# Side-chain swaps in an antibody Fv against a putative pterin-4-alpha-carbinolamine dehydratase

The binder, an antibody Fv, covered two helical stretches and nearby loops of a putative pterin-4-alpha-carbinolamine dehydratase. One stretch was rich in glutamate, while the other carried several basic side chains. All structures and outcomes here were computed rather than measured, and real binding may differ.

Target: MPQDAKLSAEEIAHALEPLPGWEVKAGKLHKEYRFPDFSRAMGFMVTSAFAIEAMNHHPEWCNVYNRVTVELISHDVGGITRRDVRLAAKLEETAQKML

Starting design: VH: EVQLVQSGAEVKKPGASVKVSCKASGYTFTSDEVYWVRQAPGQGLEWIGEIYPEDGYTNFNEKFKSRATLTVDTSTSTAYLELSSLRSEDTAVYYCARGLLVKYWGQGTLVTVSS VL: DIQMTQSPSSLSASVGDRVTITCKASQNIGTAVAWFQQKPGKAPKGLIYSAKNLHSGVPSRFSGSGSGTDFTLTISSLQPEDFATYYCQQTRQRPYTFGQGTKVEIK

The predicted pose of the binder on its target:
């Protein structure tokens, strides 16, 4: 099965244009979501889990009260790929429902 | 060198379907999405939708969603656009392009719909 | 859908002229704008991404600027090969809509 290619800085910048608040930080895609309360933050993570499982691509993420910090990288490639960008897009869709 | 080579021109009657192919080379086909864009004669550009070759996931302009089908064949590095229930206003040049940077475009496929 | 409105629709210019084309978005799109050049019978060619960044191989006489809703493509000294139609495209929100185009003609 072909492995996704590592994206260049130029390609990442372009791919992030429809994903506001996402940035490259320490070699990973990074965003911190702030929700109205803990219930919404937890709802975001639980709802997102279904898309994550379907894609078989998992974030490095944590939750503190109403905040969820998400970092995305493709460890098999050692960099950021289209899979990371696609997961970020799915997270944006879910977050819009919880904010 | 990145290339996107499309199938030849088509003439269709209203109500028919058309399937345009786009063969990619010079990059890892599964590493980037494929965009489809059309341009009616003398008109501007219109984004139809996109497909992710890795798993076939698609997004569409709502205008086309009920009539357009996007598929890929990763073994031949080829993307396909199928447009059904054709009307005369579907007469256009149909382009494929790489999604990242949208730098590389196919040469275009003219689809003419006439009675 | 986000509308992109270009002006002017067409312009006539001479080799060596400075040409400015503008594009307005119907809502704030940050810097998510691309610019394309298209010659008759040819596919569009990408010039600029993210409002300001030239693609590799694009001559430095092309430049882009703007953020929010107002964007500009500038050709600092028009060359014979620059007579073409230019399109902006927003890349902020699907569907990724294009401006109606600006035809740059020789005078």
């Amino acid at each position: 099965m072909p492995q996704d290619a590592k994206l260049s800085a130029e390609e990442i910048a372009h791919a992030l244009e429809p994903l506001p608040g996402w940035e490259v930080k320490a070699g990973k895609l990074h965003k911190e979501y702030r929700f109205p309360d803990f219930s919404r933050a937890m709802g975001f993570m639980v709802t997102s889990a279904f898309a994550i499982e379907a894609m078989n691509h998992h974030p490095e993420w944590c939750n503190v009260y109403n905040r969820v910090t998400v970092e995305l990288i493709s460890h098999d490639v050692g960099g950021i790929t289209r899979r990371d960008v696609r997961l970020a897009a799915k997270l944006e869709e879910t977050a819009q429902k919880m904010l | 060198e990145v290339q996107l080579v499309q199938s030849g021109a088509e003439v269709k009657k209203p109500g028919a379907s058309v399937k345009v192919s786009c063969k990619a080379s010079g990059y890892t086909f599964t590493s980037d999405e494929v965009y489809w864009v059309r341009q009616a004669p003398g008109q501007g550009l219109e984004w139809i939708g996109e497909i992710y070759p890795e798993d076939g996931y698609t997004n569409f302009n709502e205008k086309f969603k009920s009539r357009a089908t996007l598929t890929v064949d990763t073994s031949t590095s080829t993307a396909y656009l199928e447009l059904s229930s054709l009307r005369s206003e579907d007469t256009a040049v149909y382009y494929c392009a790489r999604g990242l940077l949208v730098k590389y475009w196919g040469q275009g496929t003219l689809v003419t719909v006439s009675s | 859908d986000i509308q992109m409105t270009q002006s002017p629709s067409s312009l006539s210019a001479s080799v060596g002229d400075r040409v400015t084309i503008t594009c307005k978005a119907s809502q704030n799109i940050g810097t998510a704008v691309a610019w394309f050049q298209q010659k008759p019978g040819k596919a569009p060619k990408g010039l600029i991404y993210s409002a300001k960044n030239l693609h590799s191989g694009v001559p430095s006489r092309f430049s882009g600027s703007g953020s929010g809703t107002d964007f500009t493509l500038t050709i600092s000294s028009l060359q014979p090969e620059d007579f073409a139609t230019y399109y902006c495209q927003q890349t902020r929100q699907r569907p990724y809509t294009f401006g109606q185009g600006t035809k740059v003609e020789i005078k």

Numbering runs sequentially along each chain. Binder residues are marked VH or VL, and unmarked residues are the target's. Each variant was compared with the template, the best design up to that point.

## 1. VH Gly99 and VL Tyr49

This variant had leucine in place of VH Gly99, which grazed His14, and arginine in place of VL Tyr49, which packed against and hydrogen-bonded to Glu10. Predicted binding was much weaker, with no reliable pose. Crowding by leucine or loss of the aromatic ring may have been responsible.

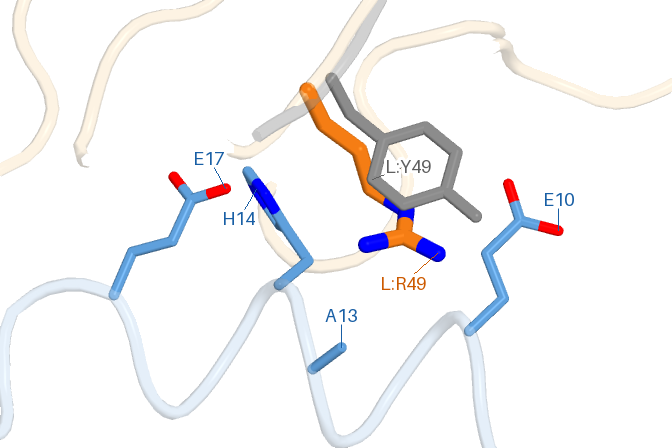
Arginine in place of VL Tyr49 near Glu10, His14 and Glu17, with the old side chain gray, the new one orange and target residues blue. Each close-up shows one of several predicted models, with close polar atoms joined by dashes; the text counts only contacts that most of the models share.

## 2. VH Tyr52 and VL Arg92

Leucine went in place of VH Tyr52, which lay against Arg86, and tyrosine in place of VL Arg92, which rested on Pro20. The model predicted far weaker binding and could not place the Fv confidently. Aromatic rings pair well with arginine, so Arg86 may have lost a useful partner.

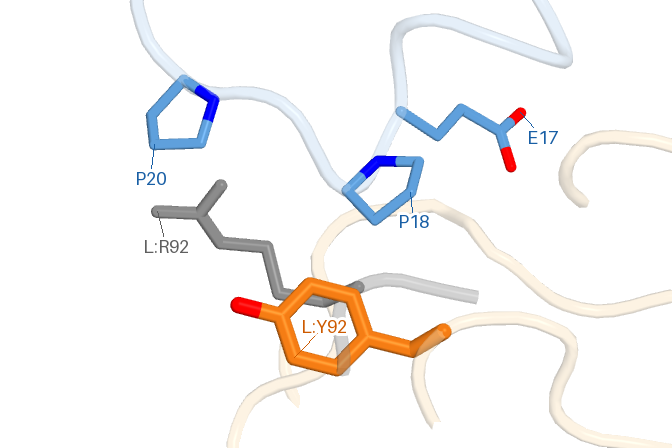
Tyrosine in place of VL Arg92, with Glu17, Pro18 and Pro20.

## 3. VH Ser31, Tyr52 and Asp55

The swaps were phenylalanine in place of VH Ser31, lysine in place of VH Tyr52 and glycine in place of VH Asp55. The serine brushed Asp4, Ala5 and Arg82, while the tyrosine packed on Arg86 and the aspartate formed a salt bridge with it. Predicted binding weakened sharply, leaving no dependable pose. Removing an acid and adding a base beside Arg86 plausibly turned attraction into repulsion.

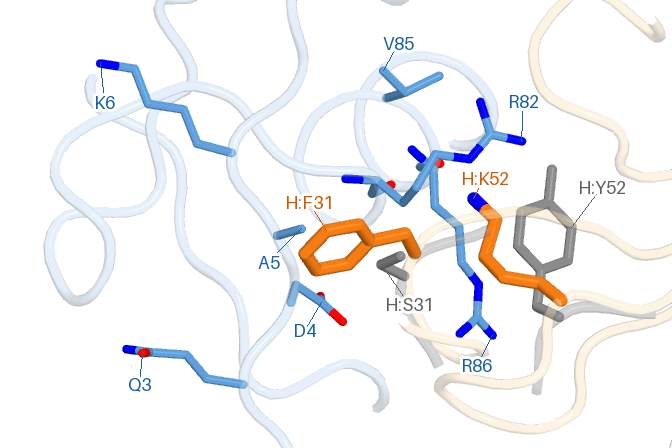
Phenylalanine in place of VH Ser31 and lysine in place of VH Tyr52, overlaid on the template's pose near Asp4, Arg82 and Arg86.

## 4. VL Thr91 and Tyr96

Isoleucine was put in place of VL Thr91, a hydrogen-bond partner of Glu17, and arginine in place of VL Tyr96, which skimmed Pro18. Binding was predicted to be much weaker, and the pose was uncertain. Isoleucine has no hydroxyl to offer Glu17, which may have contributed.

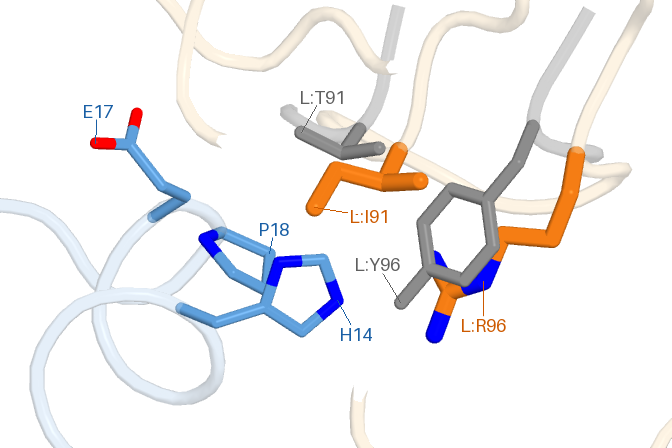
Isoleucine in place of VL Thr91 and arginine in place of VL Tyr96, with His14, Glu17 and Pro18.

## 5. VH Tyr57 and VL Ala32

Leucine was tried in place of both VH Tyr57, in light contact with Arg86, Lys90 and Glu93, and VL Ala32, packed against Glu17. Far weaker predicted binding followed, without a trustworthy pose. Both leucines would have faced charged groups, and the VL site may have lacked room.

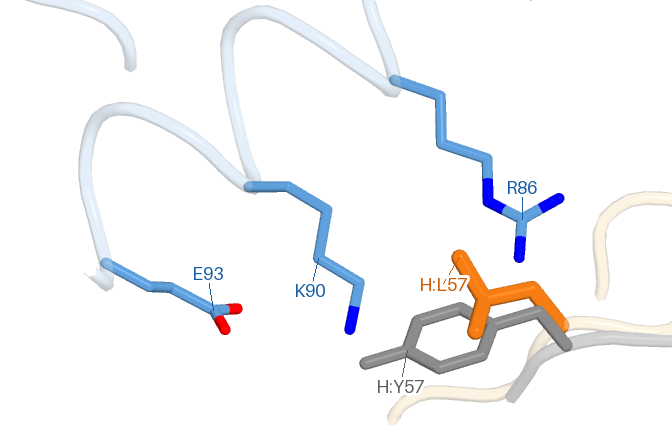
Leucine in place of VH Tyr57, overlaid on the template's pose near Arg86, Lys90 and Glu93.

## 6. VH Thr30 and VL Thr31

This variant carried lysine in place of VH Thr30, which grazed Pro2 and Asp4, and alanine in place of VL Thr31, which grazed Glu17. Predicted binding was essentially unchanged, and the template stayed. The lysine found no lasting partner and the alanine only brushed Glu17, suggesting that both positions were peripheral.

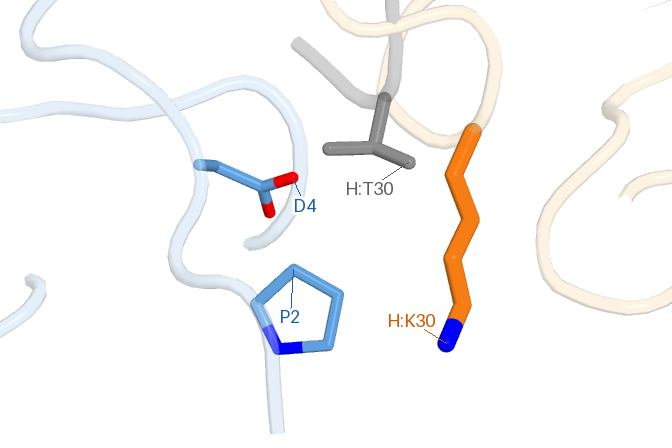
Lysine in place of VH Thr30, with Pro2 and Asp4.

## 7. VL Tyr49 and Thr91

Arginine in place of VL Tyr49 was paired with valine in place of VL Thr91. The old residues hydrogen-bonded to Glu10 and Glu17, respectively. Predicted binding was far weaker, and no convincing pose emerged. Valine matches threonine in shape but lacks its hydroxyl, although the arginine could equally have caused the loss.

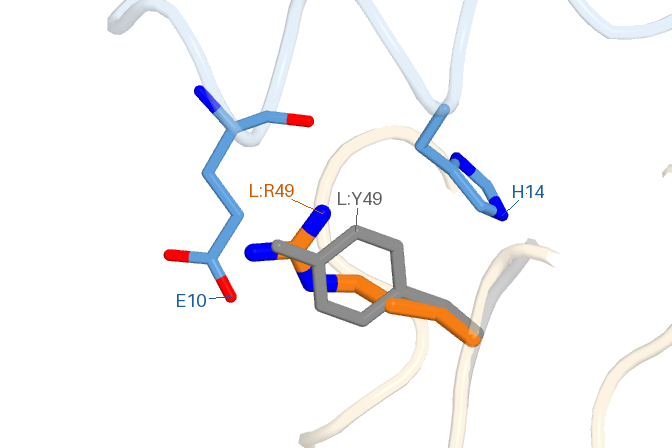
Arginine in place of VL Tyr49, overlaid on the template's pose near Glu10 and His14.

## 8. VH Ser31 and Glu54

Glycine went in place of VH Ser31, which brushed Asp4, Ala5 and Arg82, and aspartate in place of VH Glu54, which sat near the like-charged Asp4. Predicted binding stayed about level, and neither swap was kept. The glycine backbone hydrogen-bonded to Arg82, and the aspartate formed salt bridges with Arg82 and Arg86. Why these contacts brought no gain was unclear.

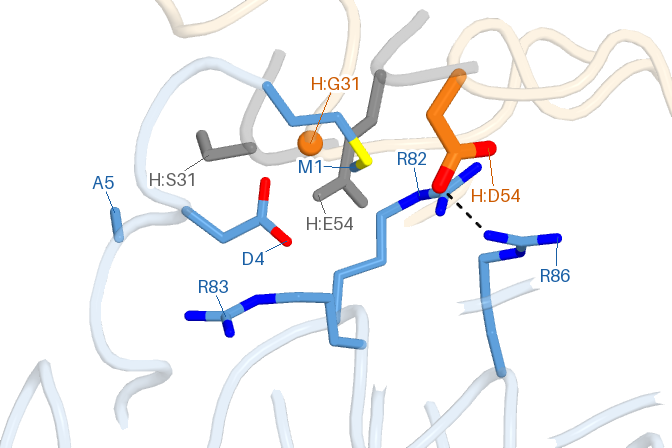
Aspartate in place of VH Glu54 and glycine in place of VH Ser31, with Asp4, Arg82 and Arg86.

## 9. VH Tyr57, VH Val102 and VL Thr91

This variant combined glutamate in place of VH Tyr57, arginine in place of VH Val102 and serine in place of VL Thr91. The tyrosine skimmed Arg86, Lys90 and Glu93, the valine skimmed His14, and the threonine hydrogen-bonded to Glu17. Predicted binding was stronger, and the variant became the template.

The glutamate formed salt bridges with Arg86 and Lys90. The arginine formed one with Glu17, while packing against and hydrogen-bonding to His14, and the serine preserved the bond to Glu17. Matching charges on both helical stretches probably helped, though no swap was isolated.

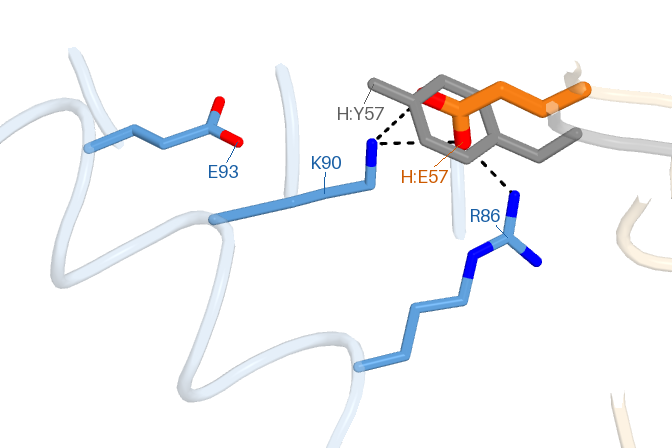
Glutamate in place of VH Tyr57, with Arg86, Lys90 and Glu93.

## 10. VH Tyr52, Arg98 and Leu101

Glutamine was put in place of both VH Tyr52 and VH Leu101, and asparagine in place of VH Arg98. The tyrosine lay on Arg86 and the arginine grazed Glu11. The leucine packed against Glu10, Glu11 and His14, its backbone hydrogen-bonding to His14. Predicted binding became much weaker, with no reliable pose. Polar amides were probably poor substitutes for two packing side chains.

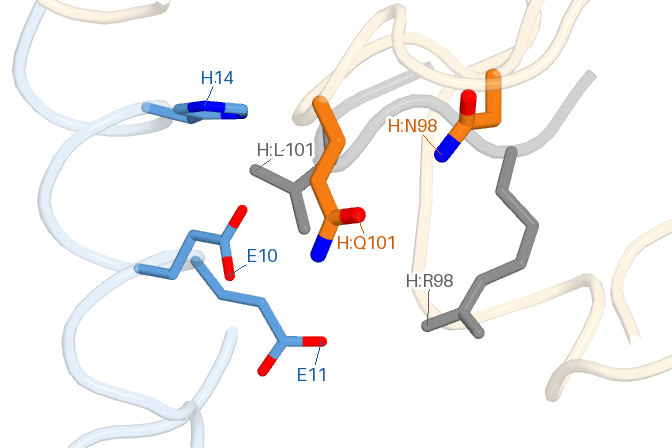
Glutamine in place of VH Leu101 and asparagine in place of VH Arg98, with Glu10, Glu11 and His14.

## 11. VH Arg98 and Leu101

Histidine in place of VH Arg98, which grazed Glu11, accompanied glutamine in place of VH Leu101, which lay across Glu10, Glu11 and His14. The prediction was for far weaker binding and an uncertain pose. VH Tyr52 was intact here, pointing to lost nonpolar packing or lost positive charge in CDR-H3.

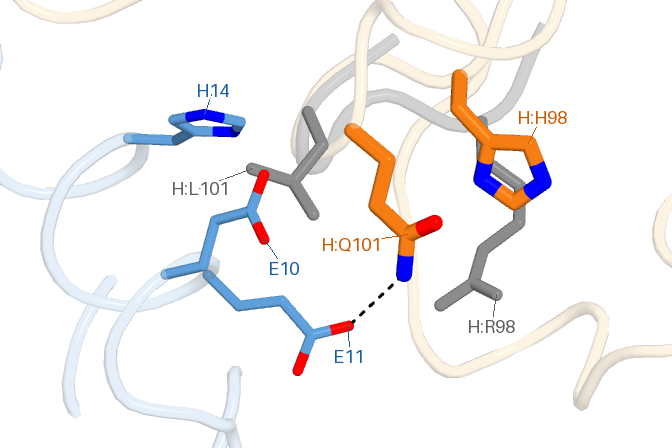
Glutamine in place of VH Leu101 and histidine in place of VH Arg98, with Glu10, Glu11 and His14.

## 12. VH Glu54 and Lys103

The swaps were aspartate in place of VH Glu54, now packed against Arg83, and phenylalanine in place of VH Lys103, which had no persistent target contact. Predicted binding strengthened, and both were carried forward.

The aspartate formed a salt bridge with Arg86 despite lying near Asp4, while the phenylalanine made no stable contact. Elsewhere, VH Arg98 paired with Glu11, VH Thr28 packed on Ala5 and VH Leu100 on Ala15. Two hydrogen bonds to His14 were lost, as was the packing of VL Tyr49 on Glu10. Since the same aspartate brought no gain in variant 8, the benefit may have involved this wider rearrangement.

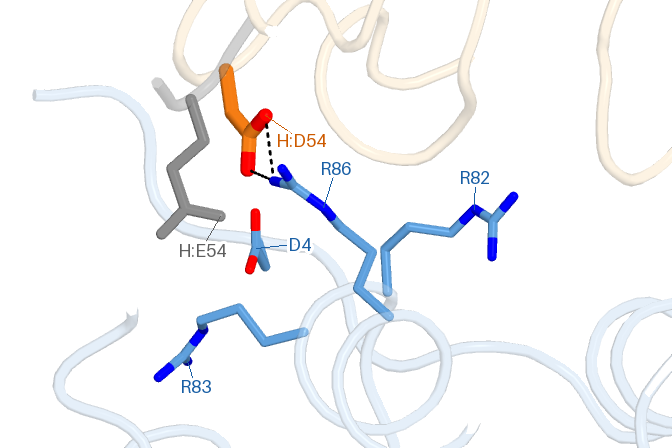
Aspartate in place of VH Glu54, with Asp4, Arg83 and Arg86.

## 13. VH Leu101 and VL His55

Methionine went in place of VH Leu101, now packed against Glu11 and His14, and asparagine in place of VL His55, which rested on His14. Binding was predicted to be stronger, making this the new template. The methionine reached Glu10 as well as Glu11 and His14, whereas the asparagine only brushed His14. A flexible nonpolar chain may have fitted the helix better, though either swap could have contributed.

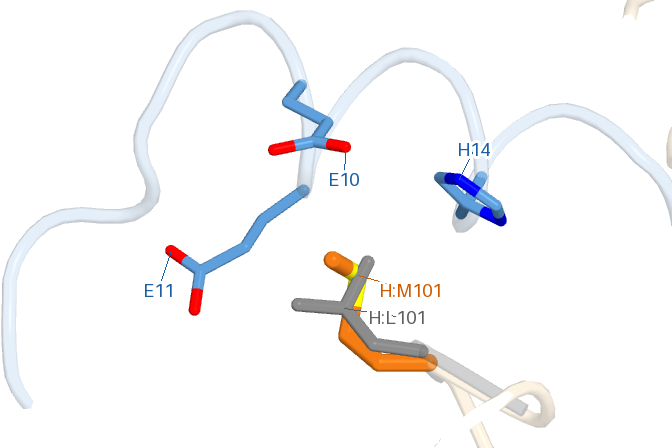
Methionine in place of VH Leu101, with Glu10, Glu11 and His14.

## 14. VH Asp32 and VL Ser91

Asparagine was tried in place of both VH Asp32, by now only grazing Arg82, and VL Ser91, hydrogen-bonded to Glu17. Predicted binding was weaker. The VH asparagine still grazed Arg82, while the VL asparagine kept the hydrogen bond and packed against Glu17 and Pro18. Lost charge near Arg82 or crowding near Glu17 may have outweighed the added packing.

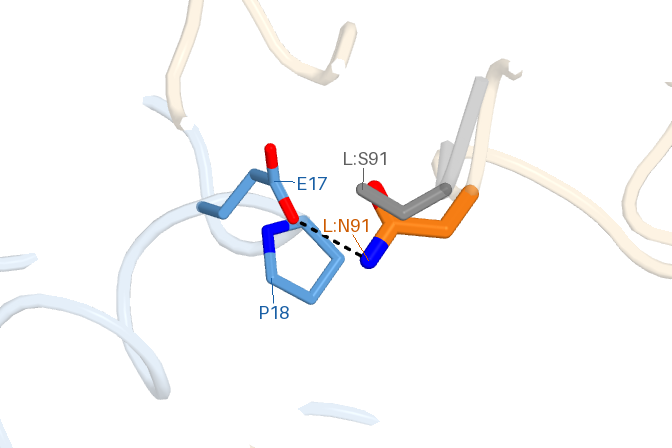
Asparagine in place of VL Ser91, with Glu17 and Pro18.

## 15. VH Ser31 and VL Arg94

This variant had arginine in place of VH Ser31, which skimmed Ala5, Leu7, Glu11 and Arg82, and phenylalanine in place of VL Arg94, salt-bridged to Glu93. Predicted binding hardly moved, so the template was retained. The new arginine packed against Leu7 and Glu11, formed a salt bridge with Glu11 and hydrogen-bonded to the Lys6 backbone. The phenylalanine had no lasting contact, so gain and loss may have cancelled.

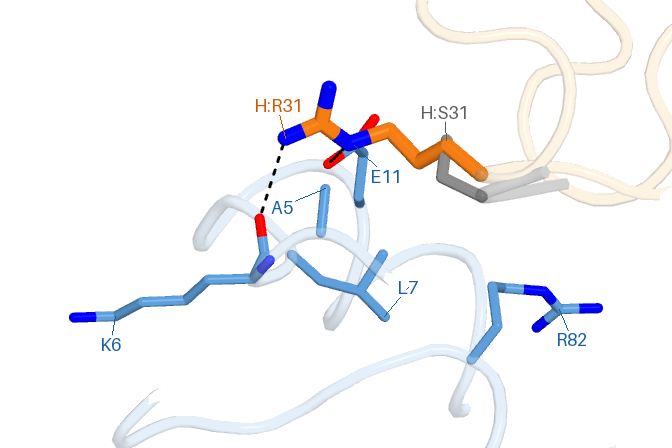
Arginine in place of VH Ser31, with Lys6, Leu7 and Glu11.

## 16. VH Thr28, Met101 and Arg102

Valine went in place of VH Thr28, arginine in place of VH Met101 and tyrosine in place of VH Arg102. The threonine packed on Ala5, the methionine on Glu10, Glu11 and His14, and the old arginine paired with Glu17. Predicted binding was much weaker. The new arginine formed salt bridges with Glu10 and Glu11 but did not pack on His14, the tyrosine only brushed Glu17, and the valine lost Ala5. Two new salt bridges apparently could not offset these losses.

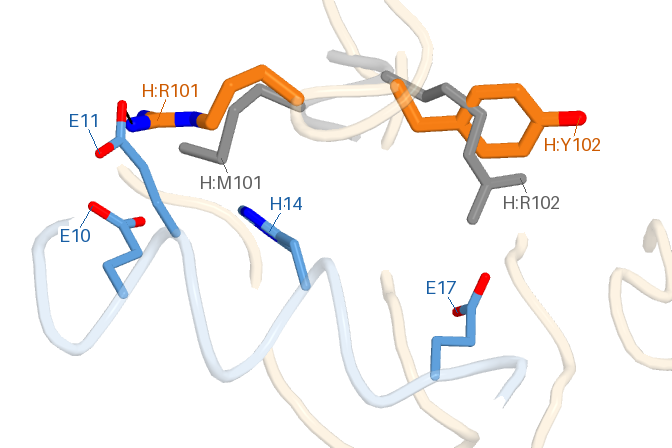
Arginine in place of VH Met101 and tyrosine in place of VH Arg102, with Glu10, Glu11, His14 and Glu17.

## 17. VL Ala32 and Ala34

Proline was put in place of VL Ala32, which packed against Glu17, and leucine in place of VL Ala34, which grazed it. The result was far weaker predicted binding. Both new residues packed on Glu17, the proline also on Pro18, and the VL Val33 backbone gained a hydrogen bond to Glu17. However, Glu17 lost its salt bridge to VH Arg102 and its bond to the VL Ser50 backbone, and VL Arg92 lost a salt bridge to Glu92. Added bulk probably displaced these polar partners.

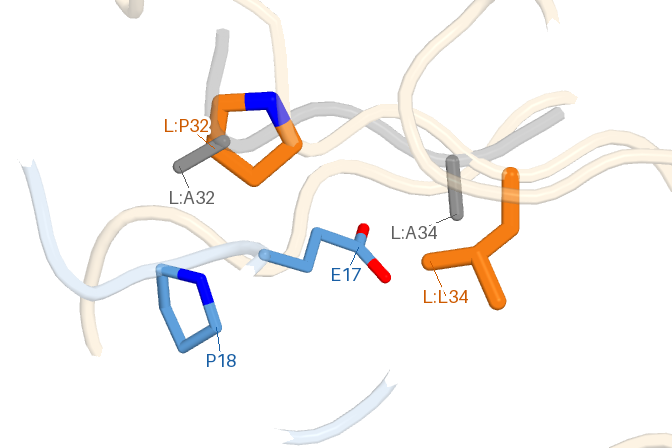
Proline in place of VL Ala32 and leucine in place of VL Ala34, with Glu17 and Pro18.

## 18. VH Ser31 and Asp55

The swaps were isoleucine in place of VH Ser31, which skimmed Ala5, Leu7, Glu11 and Arg82, and serine in place of VH Asp55, salt-bridged to Arg86. Predicted binding weakened. The isoleucine packed against Ala5 and Leu7, but the serine only grazed Arg86, and VH Glu57 lost its bridges to Arg86 and Lys90. The acidic cluster probably mattered more than the new packing.

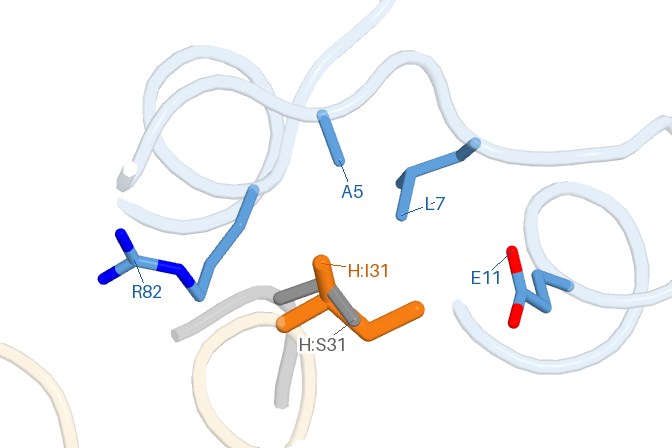
Isoleucine in place of VH Ser31, with Ala5, Leu7, Glu11 and Arg82.

## The final design and what the target favors

Variant 13 was the best overall, with far stronger predicted binding than the start and a moderately confident interface. It carried VH Asp54, Glu57, Met101, Arg102 and Phe103, together with VL Asn55 and Ser91.

Final design: VH: EVQLVQSGAEVKKPGASVKVSCKASGYTFTSDEVYWVRQAPGQGLEWIGEIYPDDGETNFNEKFKSRATLTVDTSTSTAYLELSSLRSEDTAVYYCARGLMRFYWGQGTLVTVSS VL: DIQMTQSPSSLSASVGDRVTITCKASQNIGTAVAWFQQKPGKAPKGLIYSAKNLNSGVPSRFSGSGSGTDFTLTISSLQPEDFATYYCQQSRQRPYTFGQGTKVEIK

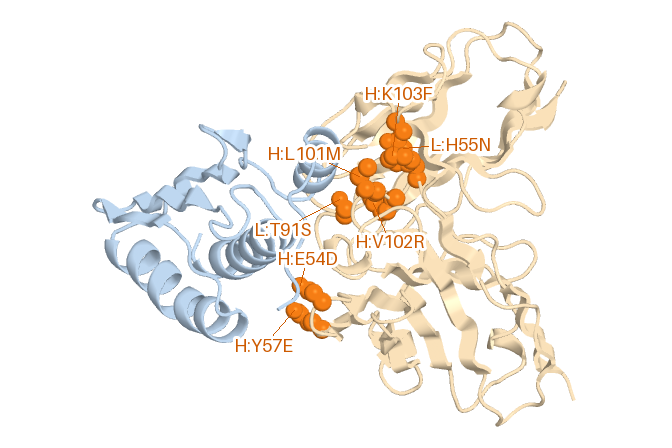
The final complex, with the target pale blue, the binder pale orange and side chains that differ from the start as orange spheres.

The predictions favored acids opposite the basic stretch: VH Glu33 at Arg82, VH Asp54, Asp55 and Glu57 at Arg86, and VH Glu57 also at Lys90. Arginines suited the glutamates, with VH Arg98 at Glu11, VH Arg102 at Glu17, VL Arg92 at Glu92 and VL Arg94 at Glu93. Packing came from VH Tyr52 on Arg86, VH Leu100 on Ala15 and Arg82, and VH Met101, VH Phe103 and VL Tyr49 around His14. Glu17 was best served by small neighbors, including a hydroxyl at VL 91.

The predictions disfavored variants with polar or charged residues at VH 101, more bulk around Glu17, no acid at VH 55, or either of those two tyrosines replaced. Because swaps always came in groups, these preferences remained inferences for any single position.